Scientist: The target is Immunity protein 45 domain-containing protein, with this sequence: MDTADLQPQIRADWQPLSQLVVPGLWRGTVLRITAAQWPYEPVVDLMCLESRVSDCGLSLIVCTGQKAGLTLIELPLEAKFQPDASSLSVEWLRANWGRWIYPECSVEQVLVIPQYPSNMCINHREAAASLDLQVE

The starting minibinder is: MKLKASKTVKRLLKLINEKSPELAALKAKHGVSDEEIVEWIDYDPEGFQLYMKLHQLEAMGEITEEEKAALAIELLAEAKKGGDPEEFLRRAR

Structure prediction before any mutation:
Amino acid sequence: MDTADLQPQIRADWQPLSQLVVPGLWRGTVLRITAAQWPYEPVVDLMCLESRVSDCGLSLIVCTGQKAGLTLIELPLEAKFQPDASSLSVEWLRANWGRWIYPECSVEQVLVIPQYPSNMCINHREAAASLDLQVE
Amino acid sequence: MKLKASKTVKRLLKLINEKSPELAALKAKHGVSDEEIVEWIDYDPEGFQLYMKLHQLEAMGEITEEEKAALAIELLAEAKKGGDPEEFLRRAR
Repeated sequence: MDTADLQPQIRADWQPLSQLVVPGLWRGTVLRITAAQWPYEPVVDLMCLESRVSDCGLSLIVCTGQKAGLTLIELPLEAKFQPDASSLSVEWLRANWGRWIYPECSVEQVLVIPQYPSNMCINHREAAASLDLQVE
Repeated sequence: MKLKASKTVKRLLKLINEKSPELAALKAKHGVSDEEIVEWIDYDPEGFQLYMKLHQLEAMGEITEEEKAALAIELLAEAKKGGDPEEFLRRAR
């Protein structure tokens, strides 16, 4: 009955893009736009995925809201951190956020986490059971 | 009940309506309204994704901001008449 299990996902694991000390972000990294004022969703998450169509092999997809599942951007070769790794350059991302990704927010309004915490995912047993019920 | 427009679409409409007589004429030629542009780009997932493809071409330097706006008007016009905007985009490049 305690909802503590549903709340731990909001912890200090999220770090502002503007303050990251690591030079690269691995595939699966989530970028949260916290003050986007997107007309239908004020907070939107993007995820870095491997892509066969982009020059650097990485794309950003929309993870939340009405546009979830759509590709936002196929990233250019210059966005790659290292030539043989599936990682996105933090320096490039900061410098090119407005031109390439989303000009309506600044990098100070973007939070980053290396992956969604596993405790934010639905329980595997409950998820399997709910597929028969088609619960949304 | 006017649809709220994103900052990106507000800037696009300003370019079309206030800064380019050619774009304003193109919009008028196709009978496209400001509200239809807002609805298509900001509220329709397929319109949003097509506009993001145009944005990517602009970011790559393959089209100008004016060419992006012209293509957005033409793609919306194609969608309005029941055509295939993705096929139109392939042919237009």

All structures, and all verdicts on binding, are computed rather than measured.

If Gln49Met were made in the binder, would you call the result stronger or weaker?

Colleague: Neither; predicted binding is comparable. Gln49, on binder helix 4, rests against the target's Leu70, and methionine does the same. The starting design remains the template, the best so far, on which each new variant is built.

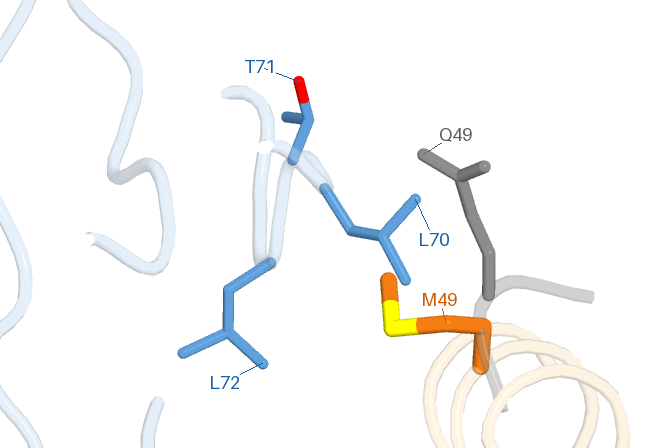
Gln49Met, with the old side chain gray, the new one orange, and target residues Leu70, Thr71 and Leu72 blue. The close-ups each come from a single predicted structure, whose polar contacts are dashed; the description keeps to bonds found in a majority of the models.

Scientist: Do Thr8Tyr and Glu36Asp together reduce affinity?

Colleague: No, they raise predicted affinity. On binder helix 1, Thr8 hydrogen-bonds to the target's Glu104, whereas tyrosine lies against its aromatic Trp38 and Tyr102. Binder position 36 has no steady target contact either way. The binder's Lys4, Pro45 and Gln56 also gain contacts with the target's Tyr40, Leu70 and Trp100, respectively. Neither swap can take sole credit, and both enter the template.

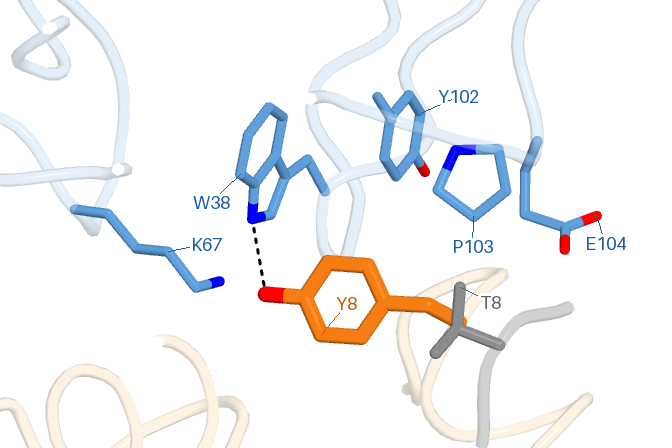
Thr8Tyr beside target residues Trp38, Tyr102 and Glu104.

Scientist: Is the Phe48Asp variant worse at binding than the template?

Colleague: Yes, it is predicted to be far worse. Phe48, on binder helix 4, sits against the target's Trp38, Lys67 and Leu70, and with aspartate no reliable bound arrangement emerges. A small, charged group probably cannot replace a ring on this largely nonpolar patch.

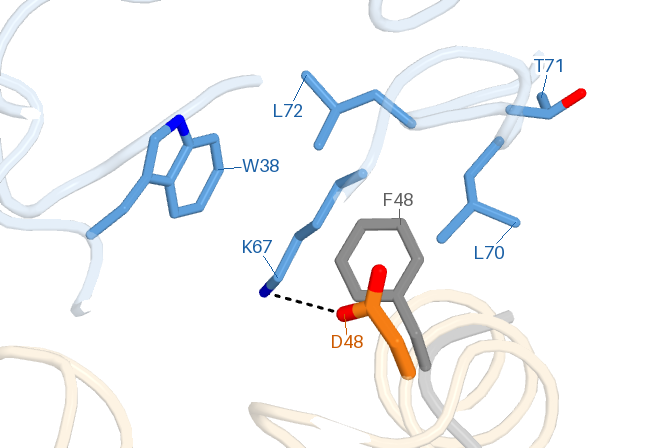
Phe48Asp with target residues Trp38, Lys67 and Leu70.

Scientist: Would ordering Ala5Leu with Gln56Val give me a better binder?

Colleague: No, expect a much worse one. The binder's Ala5, in a loop, only grazes the target's Pro39. Its Gln56, on helix 4, touches the target's Ile73 and Trp100 and hydrogen-bonds to the Glu74 backbone. Valine's side chain cannot make that bond, but the variant's placement is uncertain, and either swap could be responsible.

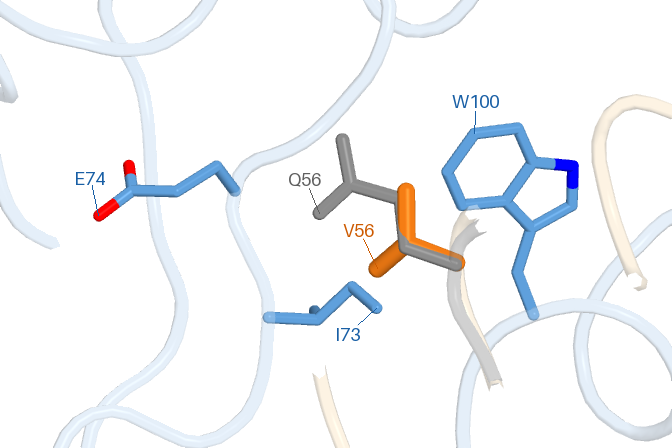
Gln56Val, laid onto the earlier design's pose, near target residues Ile73, Glu74 and Trp100.

Scientist: Does Phe48Tyr with Gln56Arg impair binding?

Colleague: Yes, modelled binding is severely impaired, with no convincing complex. Tyrosine adds a hydroxyl near the target's Trp38 and Leu70, while arginine brings length and charge where glutamine meets the target's Glu74 backbone. Either might fit poorly; this pair cannot tell us which.

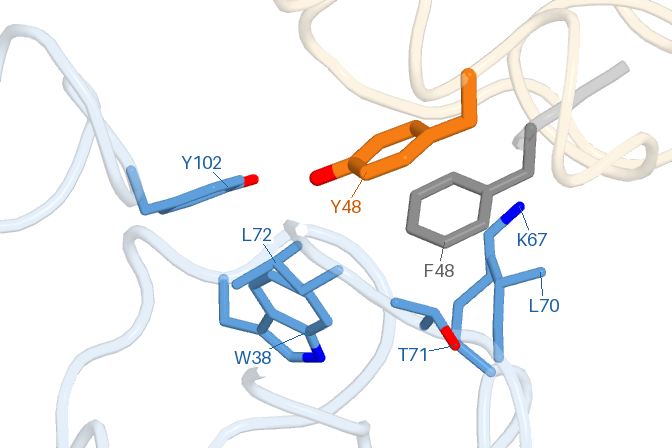
Phe48Tyr among target residues Trp38, Lys67, Leu70 and Tyr102.

Scientist: Say whether Met52Gln hurts or helps.

Colleague: It helps, by prediction. Met52, on binder helix 4, leans on the target's Leu72. Glutamine keeps that contact and adds a hydrogen bond to the Leu72 backbone. Its amide probably helps by satisfying a main-chain polar group while offering similar reach. Gln52 joins the template.

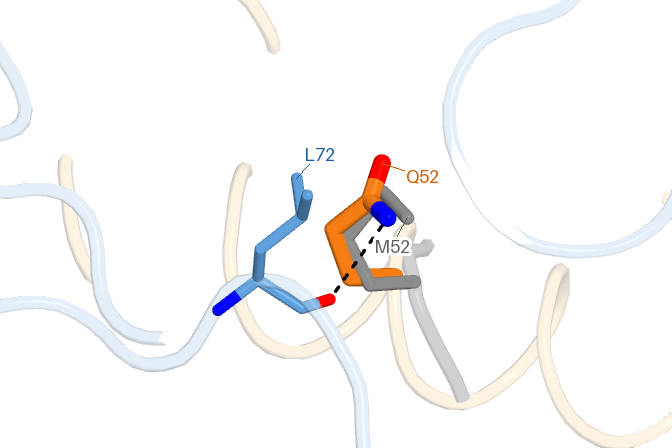
Met52Gln next to the target's Leu72.

Scientist: With Tyr43Lys, would you call the binder stronger or weaker?

Colleague: Much weaker, as computed. Tyr43, on binder helix 3, contacts the target's Pro39, Tyr40 and Gln66 and hydrogen-bonds to Tyr40. The lysine variant has no dependable docking position, which suggests that a flexible, charged chain cannot stand in for the flat ring.

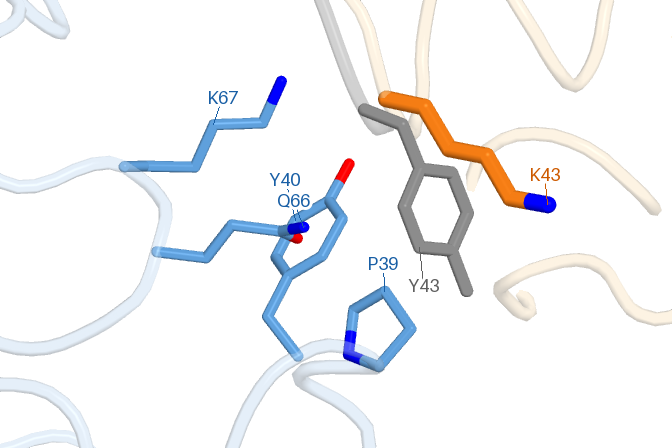
Tyr43Lys with target residues Pro39, Tyr40 and Gln66.

Scientist: Does Phe48Lys reduce affinity?

Colleague: Yes, predicted affinity drops sharply. In this template the ring touches the target's Lys67, Leu70 and Leu72; with lysine, the binder cannot be placed reliably. Losing nonpolar surface and putting a positive charge near the target's Lys67 may both contribute.

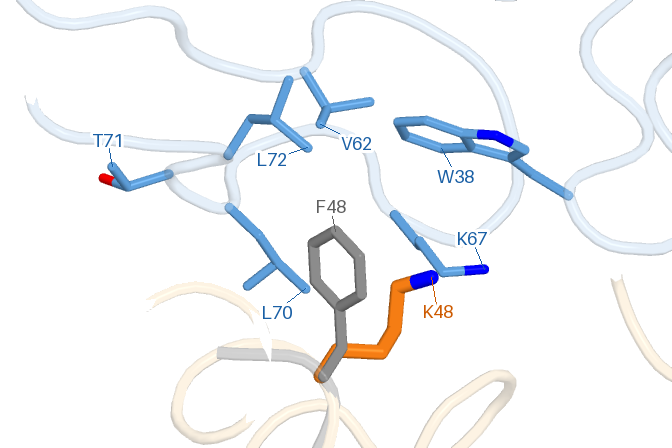
Phe48Lys, laid onto the earlier design's pose, near target residues Lys67, Leu70 and Leu72.

Scientist: Is Arg11Phe worse at binding than the template?

Colleague: Yes, far worse in the prediction. Arg11, on binder helix 1, forms a salt bridge with the target's Glu104, which phenylalanine only brushes. The binder's Tyr8 trades the target's Trp38 for Pro103, and its Phe48 picks up Trp38. Binder residues Lys7 and His55 lose hydrogen bonds to the target backbone at Ala35 and Trp100, respectively. The charge pair probably helps hold the wider interface in position.

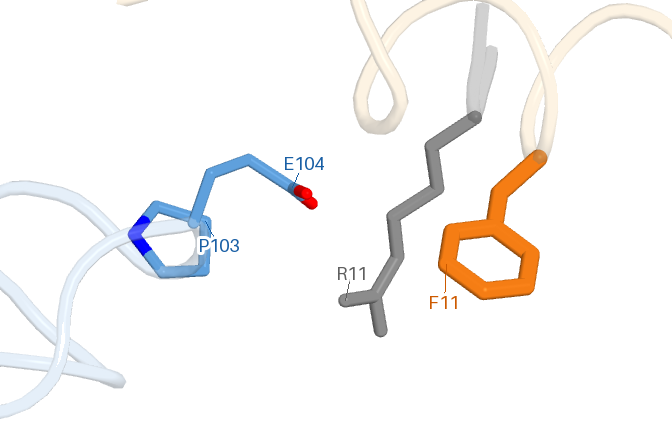
Arg11Phe beside target residues Pro103 and Glu104.

Scientist: Would ordering Pro45Leu give me a better binder?

Colleague: No, expect an equivalent one. Pro45, on binder helix 4, touches the target's Leu70, and leucine reaches Lys67 as well. The added contact brings no clear benefit, so the template keeps proline.

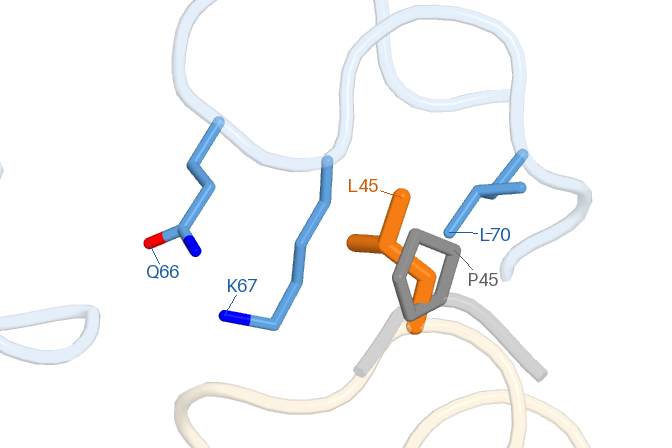
Pro45Leu with target residues Gln66, Lys67 and Leu70.

Scientist: Do Ala5Ser and Gln52Pro impair binding?

Colleague: Yes, predicted binding suffers badly, and no trustworthy complex appears. The binder's Ala5 has only a glancing contact with the target's Pro39, while its Gln52 bonds to the target's Leu72 backbone. Proline cannot supply that bond and tends to disrupt helices, making it the likelier cause, although the swaps are not separated.

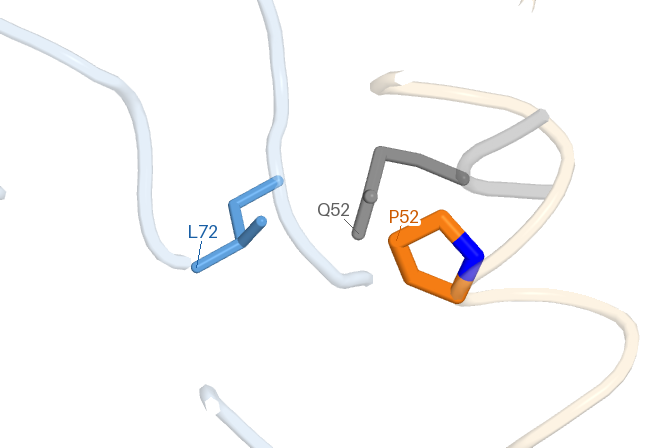
Gln52Pro beside the target's Leu72.

Scientist: Say whether Tyr8Glu with Met60Phe hurts or helps.

Colleague: The pair greatly hurts modelled binding and leaves the bound geometry unresolved. Glutamate replaces the ring lying against the target's Trp38 and Tyr102, and brings negative charge near its Glu104. On binder helix 4, a rigid ring replaces the flexible methionine touching the target's Trp100. Either change could do the damage.

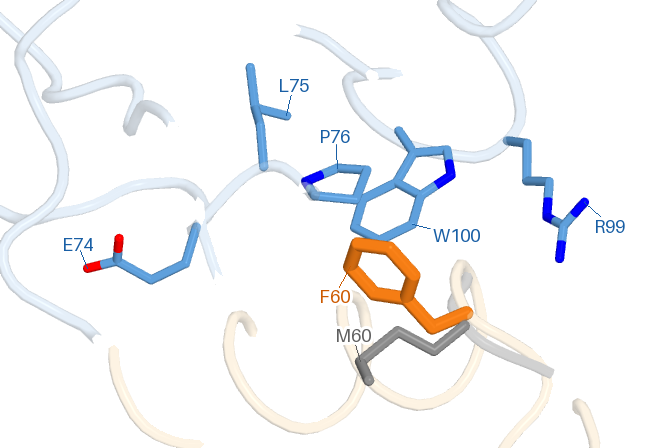
Met60Phe, laid onto the earlier design's pose, near target residues Pro76, Arg99 and Trp100.

Scientist: If Tyr8Thr were made, would the binder be stronger or weaker?

Colleague: Stronger, by prediction. Tyrosine rests on the target's Trp38 and Tyr102, while threonine only skims its Tyr102 and Glu104, so the contacts do not explain the gain. The template returns to the original Thr8, keeping Asp36 and Gln52. A swap that arrives in a favorable pair need not be useful in a later design.

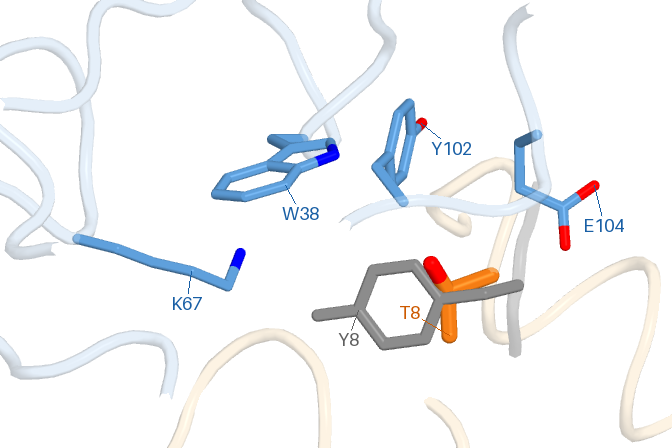
Tyr8Thr with target residues Trp38, Tyr102 and Glu104.

Scientist: Does Gln52Phe reduce affinity?

Colleague: Yes, computed affinity falls steeply. Phenylalanine still touches the target's Leu72 but cannot hydrogen-bond to its backbone. The binder's Lys7 and His55 also lose their bonds to the target backbone, although its Phe48 and Gln56 gain packing. Extra nonpolar contact apparently does not make up for those polar links.

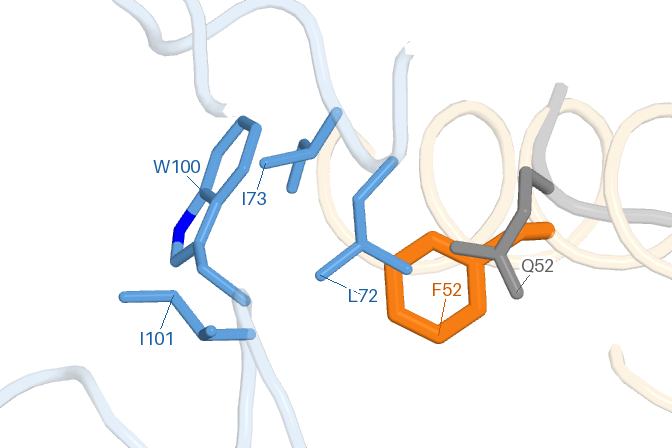
Gln52Phe near target residues Leu72, Ile73 and Trp100.

Scientist: Is the Lys7Ala variant worse than the template?

Colleague: No, it is predicted to bind better. Lys7, on binder helix 1, hydrogen-bonds to the target's Ala35 backbone and touches its Gln37 and Glu104. Alanine keeps the latter contacts and trades the Ala35 bond for a backbone-to-backbone bond with Gln37. The binder's Ser6 and Phe48 gain contact with the target's Trp38, and its Gln49 with the target's Leu70. The smaller side chain may let the chains settle closer. Ala7 enters the template.

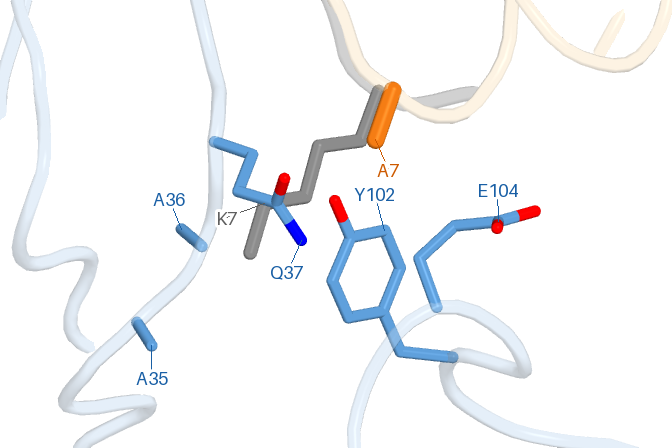
Lys7Ala beside target residues Ala35, Gln37 and Glu104.

Scientist: Would ordering Gln49Glu improve on what I have now?

Colleague: No, the expected binding is equivalent. Both side chains touch the target's Leu70 and hydrogen-bond to its Thr71 backbone, so the added charge seems tolerated. The template keeps Gln49.

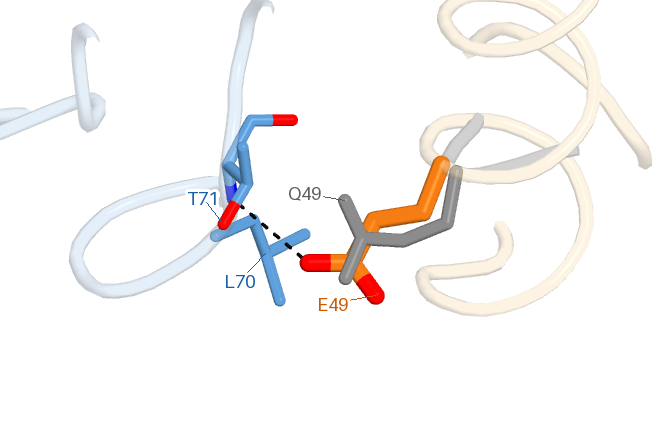
Gln49Glu with target residues Leu70 and Thr71.

Scientist: Does Tyr43Phe impair binding?

Colleague: No, predicted binding is left intact. Here tyrosine contacts the target's Pro39, and phenylalanine contacts both Pro39 and Tyr40. Together with the lysine result, this suggests that the ring matters and the hydroxyl is dispensable. The template keeps Tyr43.

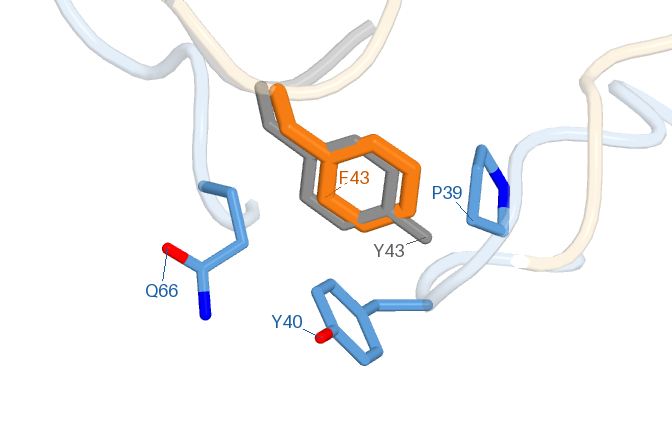
Tyr43Phe near target residues Pro39, Tyr40 and Gln66.

Scientist: Say whether combining Tyr43Phe with Phe48Leu hurts or helps.

Colleague: It hurts predicted binding severely, leaving no credible bound structure. Since Tyr43Phe alone is neutral on this template, the evidence points to Phe48Leu. Leucine is nonpolar too, but probably lacks the size and flat shape to span the target's Trp38, Lys67 and Leu70.

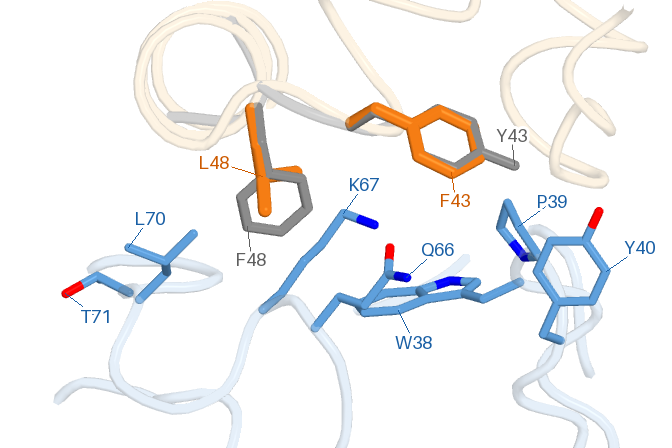
Phe48Leu and Tyr43Phe, laid onto the earlier design's pose, with target residues Trp38, Pro39, Tyr40, Lys67 and Leu70.

Scientist: If Ala7Gly were made, would you call the result stronger or weaker?

Colleague: Weaker, as modelled. Glycine keeps the backbone bond with the target's Gln37 but loses the packing against Gln37 and Glu104. The target's Tyr40 also gains contact with the binder's Tyr43 and loses it with Lys4. Alanine's methyl group probably supplies both packing and helix stability, and it stays.

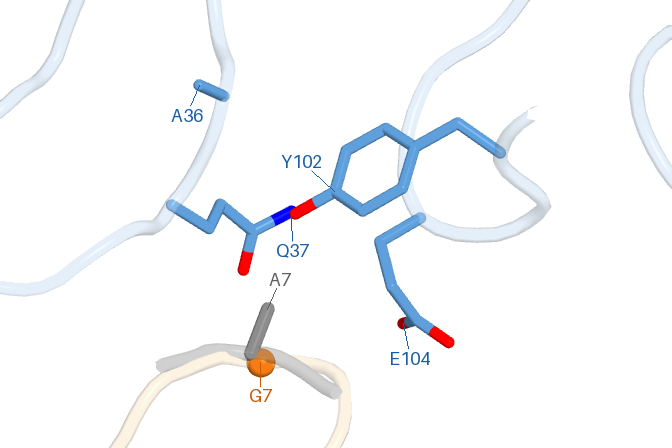
Ala7Gly beside target residues Gln37 and Glu104.

Scientist: Which design is best overall?

Colleague: The template carrying Lys7Ala, Glu36Asp and Met52Gln. It is predicted to bind far better than the start, and its interface is modelled with confidence: MKLKASATVKRLLKLINEKSPELAALKAKHGVSDEDIVEWIDYDPEGFQLYQKLHQLEAMGEITEEEKAALAIELLAEAKKGGDPEEFLRRAR

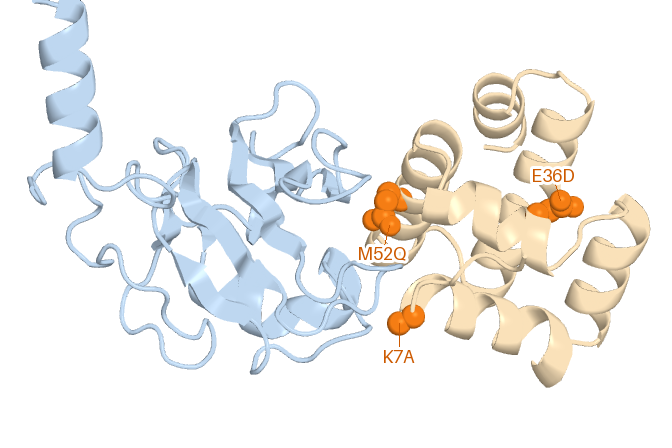
The final complex, with the target pale blue, the binder pale orange, and side chains that differ from the start as orange spheres.

Scientist: What does this target want from a binder?

Colleague: The predictions favor phenylalanine at binder position 48, against the target's Trp38, Lys67 and Leu70, and tyrosine or phenylalanine at 43, against its Pro39. They also favor well-placed polar links: the binder's Arg11 paired with the target's Glu104, and its Gln52 bonded to the target's Leu72 backbone. At binder position 7, alanine does better than either lysine or glycine.

The binder's His55, Gln56, Ala59 and Met60 cover the target's Ile73, Glu74, Arg99 and Trp100, though no single swap establishes what those positions need. Binder positions 45 and 49 tolerate the swaps tried, and the contribution of its Asp36 is never isolated.

The predictions argue against replacing either ring with a charged residue, shrinking Phe48 to leucine, or trading the polar links at 11 and 52 for aromatic bulk. More contact does not by itself improve predicted binding; the shape and chemistry of each side chain appear to matter more.